# Designing a minibinder against a bacterial ERF family protein

The target was a bacterial protein of the ERF family. Its binding site combined a helical surface with loops rich in aromatic residues and lysines.

Target sequence: MSEIIKVLSTIQQKIKAKKDAKNKFAKYEYRTIESILENYKKASEGLETTLTFSEKILCDFDGKIILEATAILQKANESISSNAIVEIDYNHKGMSKEQIWGTASTYAKKRAVSSLLCLDDSEDDPDSLDNDENPNSNSLVDEIKNLAKINNVAIEQILKCEKLKSLENAKPEQLHKILDNLRS

Starting minibinder, 66 residues: MELNESVRQDLERVLEQARFFLADDLSEPDLEFMLDNVDVVYADRPEEVREILRQVVVEEYERLQQ

Computed backbone of the complex, before any changes:
């Protein structure tokens, strides 16, 4: 087994064992590119590897661009890569062309590196929350706390207005009501 | 206490983008693309704000599935 394959296997095993709670959403698997790169850095510590990306526009025809991103793991003279292809419709309404291209680049890179590192496995998300439609889920409470902090609103005032003892014990209906009020 | 005006404008913009983008081809890849859009377009916002924006995208995705 070549050295690059051994190193890739080591990274894949280590990165799958780590869970970054910051990237979890209630019932959807989602990781940011930043989280993937942070977990890569941890998993590759001491292995003397580099992870780089390249991008190529494969086609620009009839209002569509096909973008290829390649994630490349390298150690010494050896490398292994994986790619992802995204179709971009820049005639899309509601987003600027710059937003579409920037997002498509990140999306393609994320898919390429996720494929290379085997992050699309459900085992990488043991907390997937498929059955955790918990009415008192911490994600709703966390969002209320974040929004209140951003808007300089005391949690005590929210509790008083809603006649609640704590956010953690509130029903989902109440939490959504509070979120709606904070967002309006 | 009113919502911070900058955050409110970000919320409205993200909601409009999600509504428009997700309306025609509702799928988990489209959801993931719109979540990446939050991280790219609002990279200069505090993480707390991006978490709120991502939650709004998820909520709109779920609404459109009904």
């Amino acid at each position: 087994m070549s050295e690059i394959i051994k190193v890739l296997s080591t990274i894949q095993q280590k990165i799958k064992a780590k869970k970054d709670a910051k990237n979890k959403f209630a019932k959807y698997e989602y990781r940011t590119i930043e989280s993937i790169l942070e977990n890569y850095k941890k998993a590759s510590e001491g292995l003397e590897t580099t992870l780089t990306f390249s991008e190529k526009i494969l086609c620009d025809f009839d209002g569509k661009i096909i973008l290829e991103a390649t994630a490349i793991l390298q150690k010494a003279n050896e490398s292994i890569s994986s790619n992802a292809i995204v179709e971009i419709d820049y005639n899309h309404k509601g987003m600027s062309k710059e937003q579409i291209w920037g997002t498509a680049s990140t999306y393609a890179k994320k898919r390429a590196v996720s494929s290379l590192l085997c992050l699309d496995d459900s085992e990488d998300d043991p907390d997937s929350l498929d059955n955790d439609e918990n009415p008192n889920s911490n994600s709703l409470v966390d969002e209320i706390k974040n929004l209140a902090k951003i808007n300089n609103v005391a949690i005590e005032q929210i509790l008083k207005c809603e006649k609640l003892k704590s956010l953690e014990n509130a029903k989902p209906e109440q939490l959504h009501k509070i979120l709606d009020n904070l967002r309006s | 206490m009113e919502l911070n005006e900058s955050v409110r404008q970000d919320l409205e913009r993200v909601l409009e983008q999600a509504r428009f983008f997700l309306a025609d081809d509702l799928s988990e890849p489209d959801l993931e693309f719109m979540l990446d859009n939050v991280d790219v377009v609002y990279a200069d916002r505090p993480e707390e704000v991006r978490e709120i924006l991502r939650q709004v995208v998820v909520e709109e995705y779920e609404r459109l599935q009904q």

The binder's second helix lay against target Tyr30, Thr103, Tyr107 and Lys110. Its first helix met the target loop from His92 to Met95, while its third reached target Tyr28 and the target's C-terminal region. All structures and binding outcomes described here were predicted by computation, and none was measured in a laboratory.

## 1. p.Phe33Tyr and p.Val40Ile

This pair ranked worse than the starting design and was discarded. Binder Tyr33 kept the phenylalanine's contacts with target Thr103, Ala104 and Tyr107, but binder Ile40 retained only target Thr106, losing Gly102 and Thr103. Hydrogen bonds from binder Leu35 and Asp36 to target Tyr30 also disappeared. The added hydroxyl or methyl group may have unsettled a closely fitted helix.

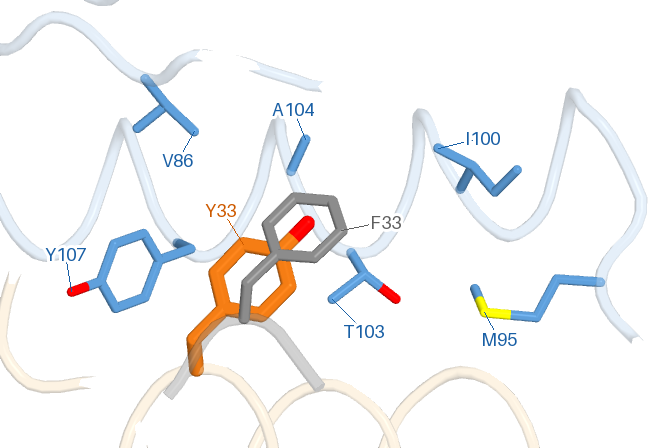
Close-up of p.Phe33Tyr, with the old side chain gray, the new one orange, and target residues including Thr103, Ala104 and Tyr107 blue. The close-ups each come from a single predicted structure, whose polar contacts are dashed; the discussion ignores those that don't recur across predictions.

## 2. p.Leu3Gln, p.Phe20Tyr, p.Val40Ser and p.Glu48Asn

These mutations were predicted to diminish binding and were not kept. Binder Ser40 replaced the valine's nonpolar packing with a hydrogen bond to target Thr103. Binder Tyr20 rested on target Lys93 but no longer on His92 or Gly94, and binder Asn48 gave up the salt bridge to target Lys149. Any of these losses could have mattered.

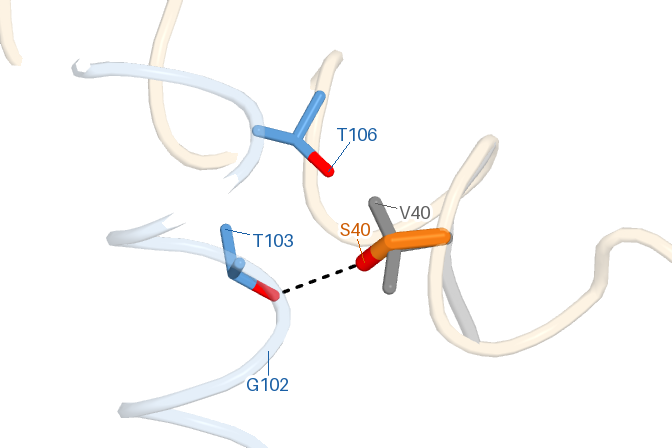
The p.Val40Ser mutation beside target Gly102, Thr103 and Thr106, with the old binder overlaid on the new pose.

## 3. p.Glu51Lys and p.Glu59Tyr

Predicted binding was essentially unchanged, so the starting design remained the best design so far. Binder position 51 lost its hydrogen bond to target Asn146, and position 59 its salt bridge to target Arg183. Other C-terminal contacts also lapsed, while binder Met34 gained packing against target Met95. Either the lost contacts contributed little or the gain offset them.

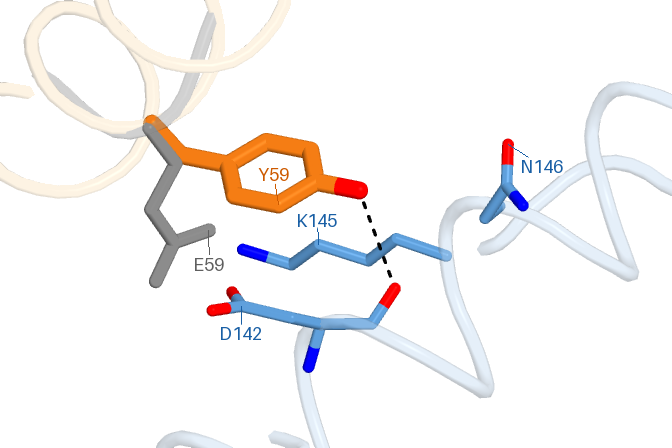
The p.Glu59Tyr mutation near target Asp142, Lys145 and Asn146, with the old binder overlaid on the new pose.

## 4. p.Leu3Asp and p.Glu62Tyr

By the model, this variant was less likely to bind, and it was dropped. Binder Glu62 had paired with target Lys27 and both packed against and hydrogen-bonded to target Tyr28; the tyrosine only grazed that loop. Hydrogen bonds to target Tyr30 were lost too. Binder Leu3 had made little contact, so position 62 seemed the likelier cause.

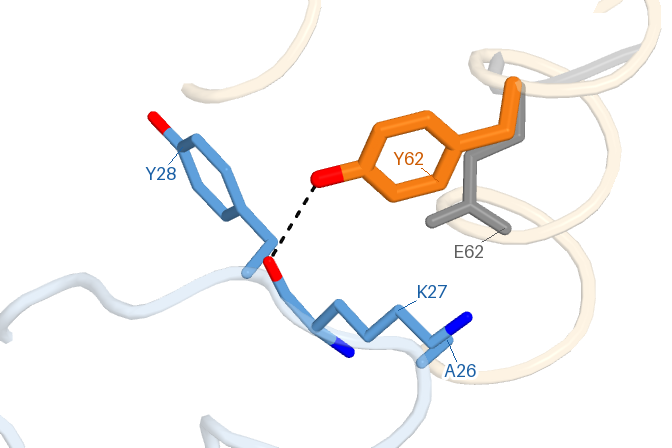
The p.Glu62Tyr mutation beside target Ala26, Lys27 and Tyr28, with the old binder overlaid on the new pose.

## 5. p.Glu2Pro and p.Tyr61Phe

This pair ranked better and became the best design so far. Binder Phe61 lay against target Tyr28 as the tyrosine had, so that contact did not need the hydroxyl. Binder Pro2 brushed the target's C-terminal region, where the glutamate had made no lasting contact, and binder Asp36 lost its backbone hydrogen bond to target Tyr30. These changes did not explain the gain.

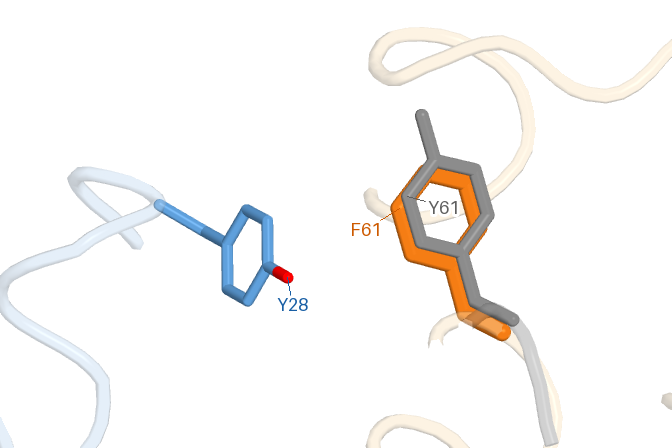
The p.Tyr61Phe mutation beside target Tyr28.

## 6. p.Leu31Trp and p.Leu35Met

The variant ranked about level with the best design so far and was not adopted. The larger ring of binder Trp31 extended contact from target Tyr28 to Glu29 and Tyr30. Binder Met35 still lay against target Tyr30 but lacked the leucine's backbone hydrogen bond. Gains and losses, here and elsewhere in the interface, may have cancelled.

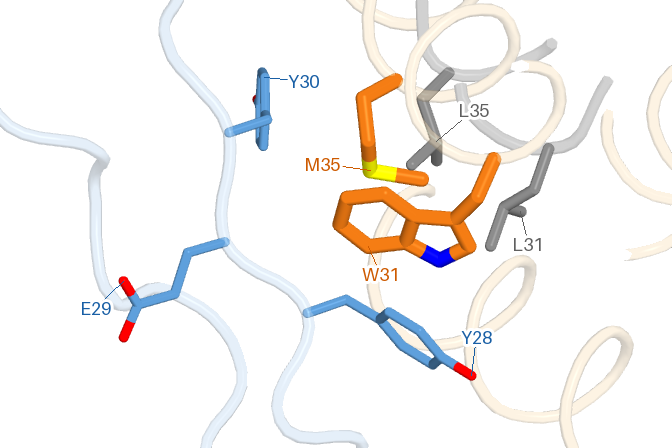
The p.Leu31Trp and p.Leu35Met mutations beside target Tyr28, Glu29 and Tyr30.

## 7. p.Met34Asp and p.Glu62Arg

This design was predicted to bind far worse and was rejected. It could not be placed reliably on the target, leaving only the old contacts to interpret. Binder Met34 had packed against target Met95, a nonpolar partner poorly suited to aspartate. Arginine at binder position 62 reversed the charge beside target Tyr28 and may have repelled the neighboring Lys27.

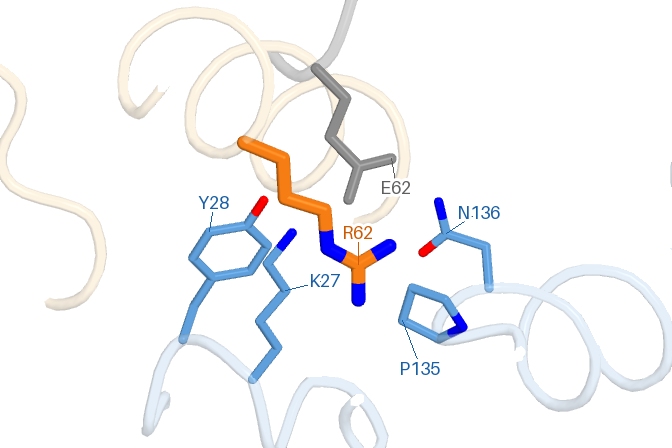
The p.Glu62Arg mutation near target Lys27 and Tyr28, with the variant overlaid on the earlier design's pose.

## 8. p.Glu48Tyr and p.Glu62Ser

The pair ranked far worse, and neither mutation was retained. Binder Tyr48 exchanged the salt bridge to target Lys149 for broad packing and hydrogen bonds to target Glu162 and Asn181. The short binder Ser62 hardly reached target Tyr28. The binder shifted, separating its Gln17 from target Met95 and its Val40 from target Thr106. New C-terminal contacts apparently could not compensate.

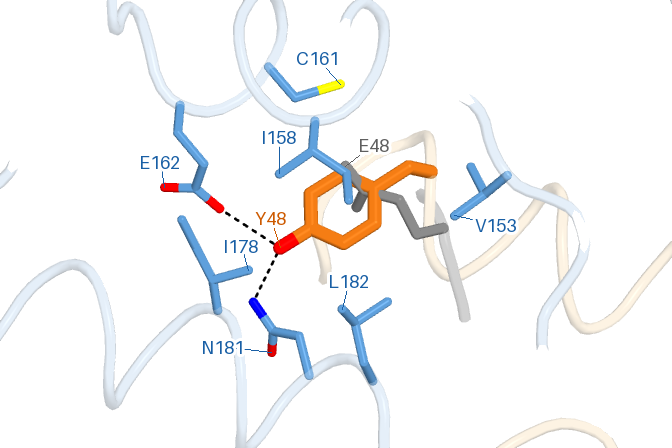
The p.Glu48Tyr mutation among target Ile158, Glu162, Asn181 and Leu182, with the old binder overlaid on the new pose.

## 9. p.Glu32Asn, p.Phe33Tyr, p.Val40Ile and p.Glu59Ala

The model rated this variant far less likely to bind, and it was set aside. No dependable bound arrangement emerged. The mutations repeated those of trial 1 and also removed the binder's acidic partners for target Lys110 and Arg183 at positions 32 and 59. Since trial 3 had tolerated replacing binder Glu59, losing binder Glu32 was the more plausible added cost.

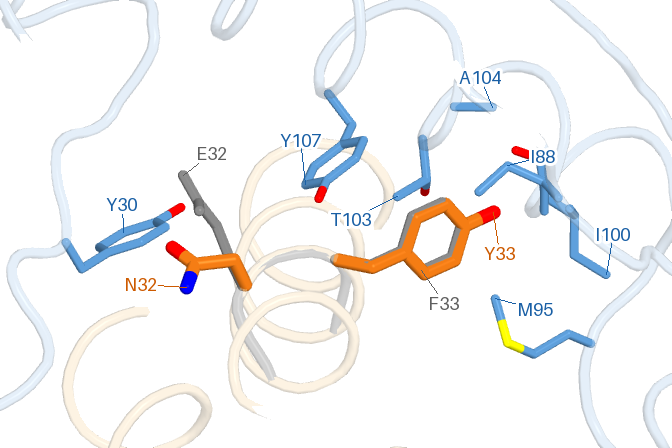
The p.Phe33Tyr and p.Glu32Asn mutations near target Tyr30, Thr103 and Tyr107, with the variant overlaid on the earlier design's pose.

## 10. p.Leu11Ala, p.Pro29Asp, p.Asn37Phe and p.Arg54Tyr

Together these were predicted to boost binding, and all entered the best design so far. In a shifted pose, binder Asp29 formed a salt bridge with target Arg111, whereas the proline had only skimmed target Tyr107. Binder Phe37 traded a hydrogen bond to target Thr103 for packing against target Met95 and Gln99. Binder Tyr54 kept target Tyr30 but lost Phe25, and binder position 11 stayed out of steady contact. Charge pairing and added nonpolar contact were plausible benefits, though neither was tested alone.

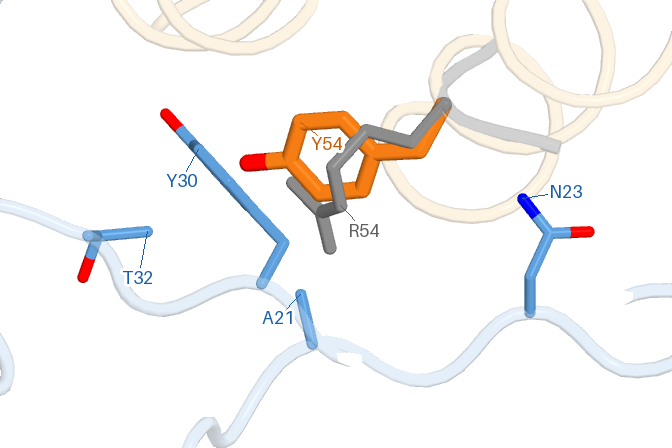
The p.Arg54Tyr mutation near target Asn23, Tyr30 and Thr32, with the old binder overlaid on the new pose.

## 11. p.Asp29Asn, p.Asp36Glu, p.Phe61Met and p.Glu62Asp

This set ranked far worse and was abandoned. The model found no trustworthy pose. Binder Asn29 lacked the charge that had paired with target Arg111, and binder Met61 lacked the ring that had met target Tyr28. The other mutations preserved charge but altered reach: binder Asp36 had engaged target Tyr30 and Lys110, and binder Glu62 target Lys27 and Tyr28. Side-chain length may therefore have mattered alongside charge.

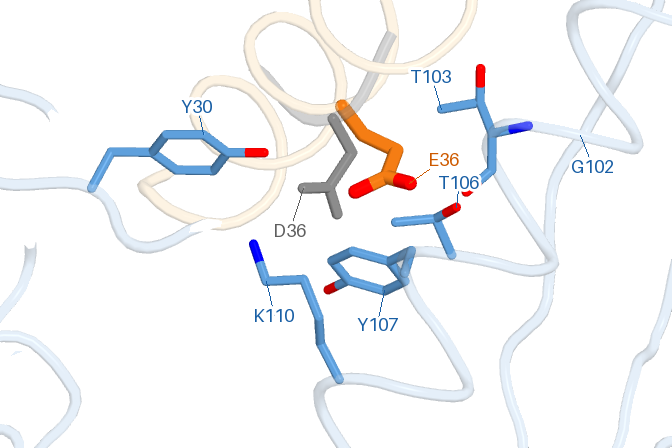
The p.Asp36Glu mutation near target Tyr30, Tyr107 and Lys110, with the variant overlaid on the earlier design's pose.

## 12. p.Gln17Asn, p.Phe33Met, p.Tyr54Arg and p.Gln55Glu

Predicted binding fell sharply, so the best design so far stood. Binder Phe33 had nestled among target Ile88, Thr103, Ala104 and Tyr107, but methionine reached only Tyr107. Binder Asn17 hydrogen-bonded to target His92 instead of the Lys93 backbone, binder Arg54 met target Phe25 instead of Tyr30, and the pose moved. A new salt bridge from binder Glu55 to target Lys24 apparently did not offset these changes.

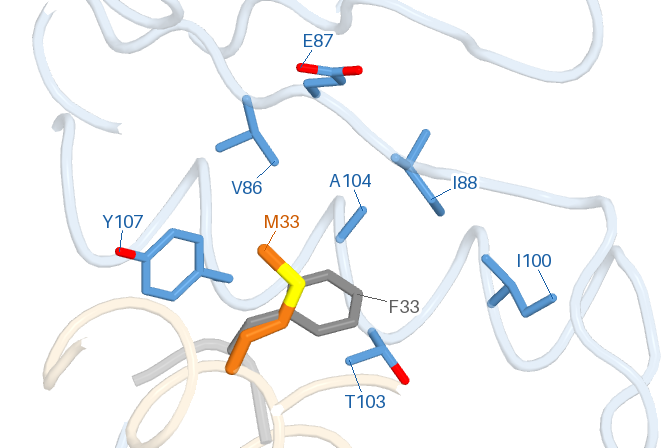
The p.Phe33Met mutation among target Ile88, Thr103, Ala104 and Tyr107.

## 13. p.Phe33Trp and p.Phe37Asn

These mutations made binding far less likely, by the model, and were discarded. The variant had no reliable placement. Tryptophan may have been too bulky for the space binder Phe33 filled beside target Ala104, while restoring asparagine at binder position 37 removed the ring that had covered target Met95 and Gln99.

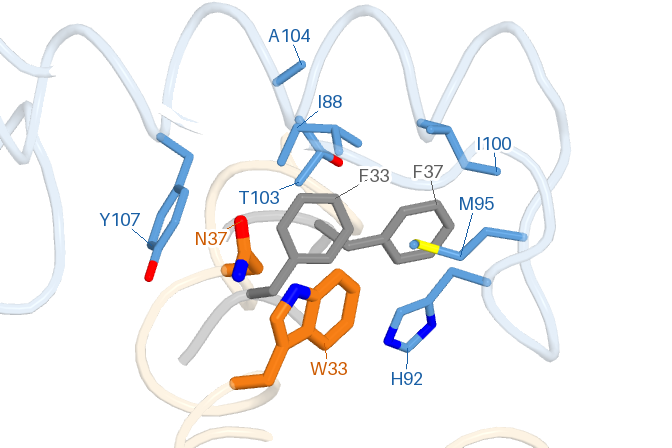
The p.Phe33Trp and p.Phe37Asn mutations near target Met95, Thr103, Ala104 and Tyr107.

## 14. p.Val7Gly and p.Ile52Val

This variant was predicted to bind better and became the best design so far. Neither position touched the target steadily, before or after. Elsewhere, binder Phe37 gained contact with target Thr103, and binder Glu62 lost its salt bridge to target Lys27. Smaller side chains may have let the helices settle differently, but the contacts gave no clear explanation.

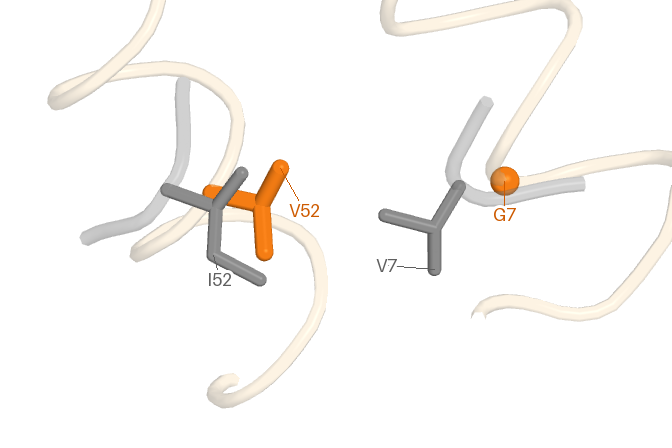
The p.Val7Gly and p.Ile52Val mutations, with no target residue near enough to draw.

## 15. p.Gln17Leu and p.Val40Leu

The pair ranked far worse and was not carried forward. Binder Leu17, lacking an amide side chain, lost the hydrogen bond to the target Gly94 backbone, along with contact with target Met95. Binder Leu40 met target Gly102 instead of Thr106, perhaps because it was too long for the valine's place. The salt bridge from binder Glu62 to target Lys27 returned without rescuing the design.

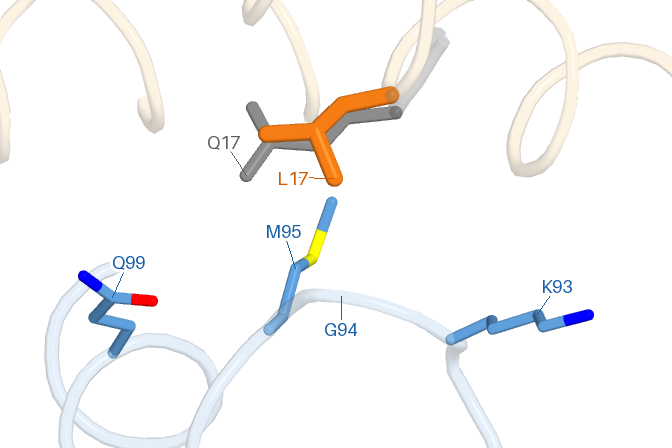
The p.Gln17Leu mutation beside target Lys93, Gly94, Met95 and Gln99.

## The overall best design

The design from trial 14 was the overall best, ranking far better than the start with a confidently predicted interface. It carried p.Glu2Pro, p.Val7Gly, p.Leu11Ala, p.Pro29Asp, p.Asn37Phe, p.Ile52Val, p.Arg54Tyr and p.Tyr61Phe.

Final sequence: MPLNESGRQDAERVLEQARFFLADDLSEDDLEFMLDFVDVVYADRPEEVREVLYQVVVEEFERLQQ

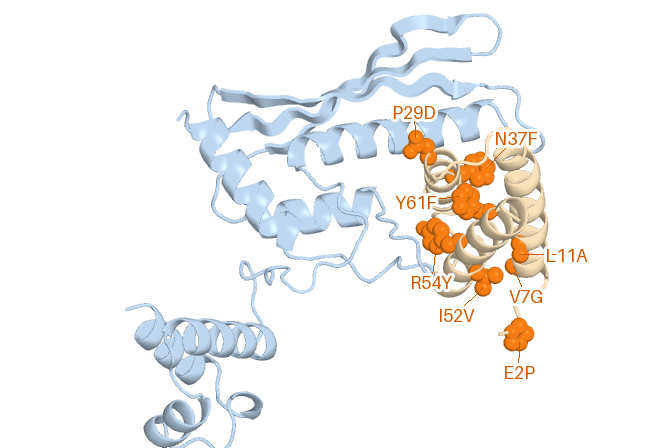
The whole final complex, with the target pale blue, the binder pale orange, and side chains that differ from the start as orange spheres.

## What the predictions favored for this target

Mutations always came in groups, so preferences at single positions remained inferences. The binder's second helix carried the center of the interface. There the predictions favored a closely fitted nonpolar face: binder Phe33 against target Thr103, Ala104 and Tyr107, binder Met34 and Phe37 against target Met95, and binder Val40 against target Thr106. Acidic side chains flanked it, with binder Asp29 pairing with target Arg111, and binder Glu32 and Asp36 with target Lys110. Binder Leu35 and Asp36 also hydrogen-bonded to target Tyr30.

The other helices held the loops. Binder Gln17 offered an amide to the target Gly94 backbone, alongside the rings of binder Phe20 and Phe21. Binder Tyr54, Val58 and Phe61 supplied aromatic and nonpolar surface to the patch formed by target Phe25, Tyr28 and Tyr30. Glutamate was favored at binder position 62, seemingly more for reaching target Tyr28 than for its dispensable salt bridge.

The predictions argued against resizing binder Phe33 or Val40 and against replacing binder Gln17 or Glu62, since every variant that did so ranked worse. They also gave little reason to pursue the target's C-terminal region, where the best design kept no steady contact.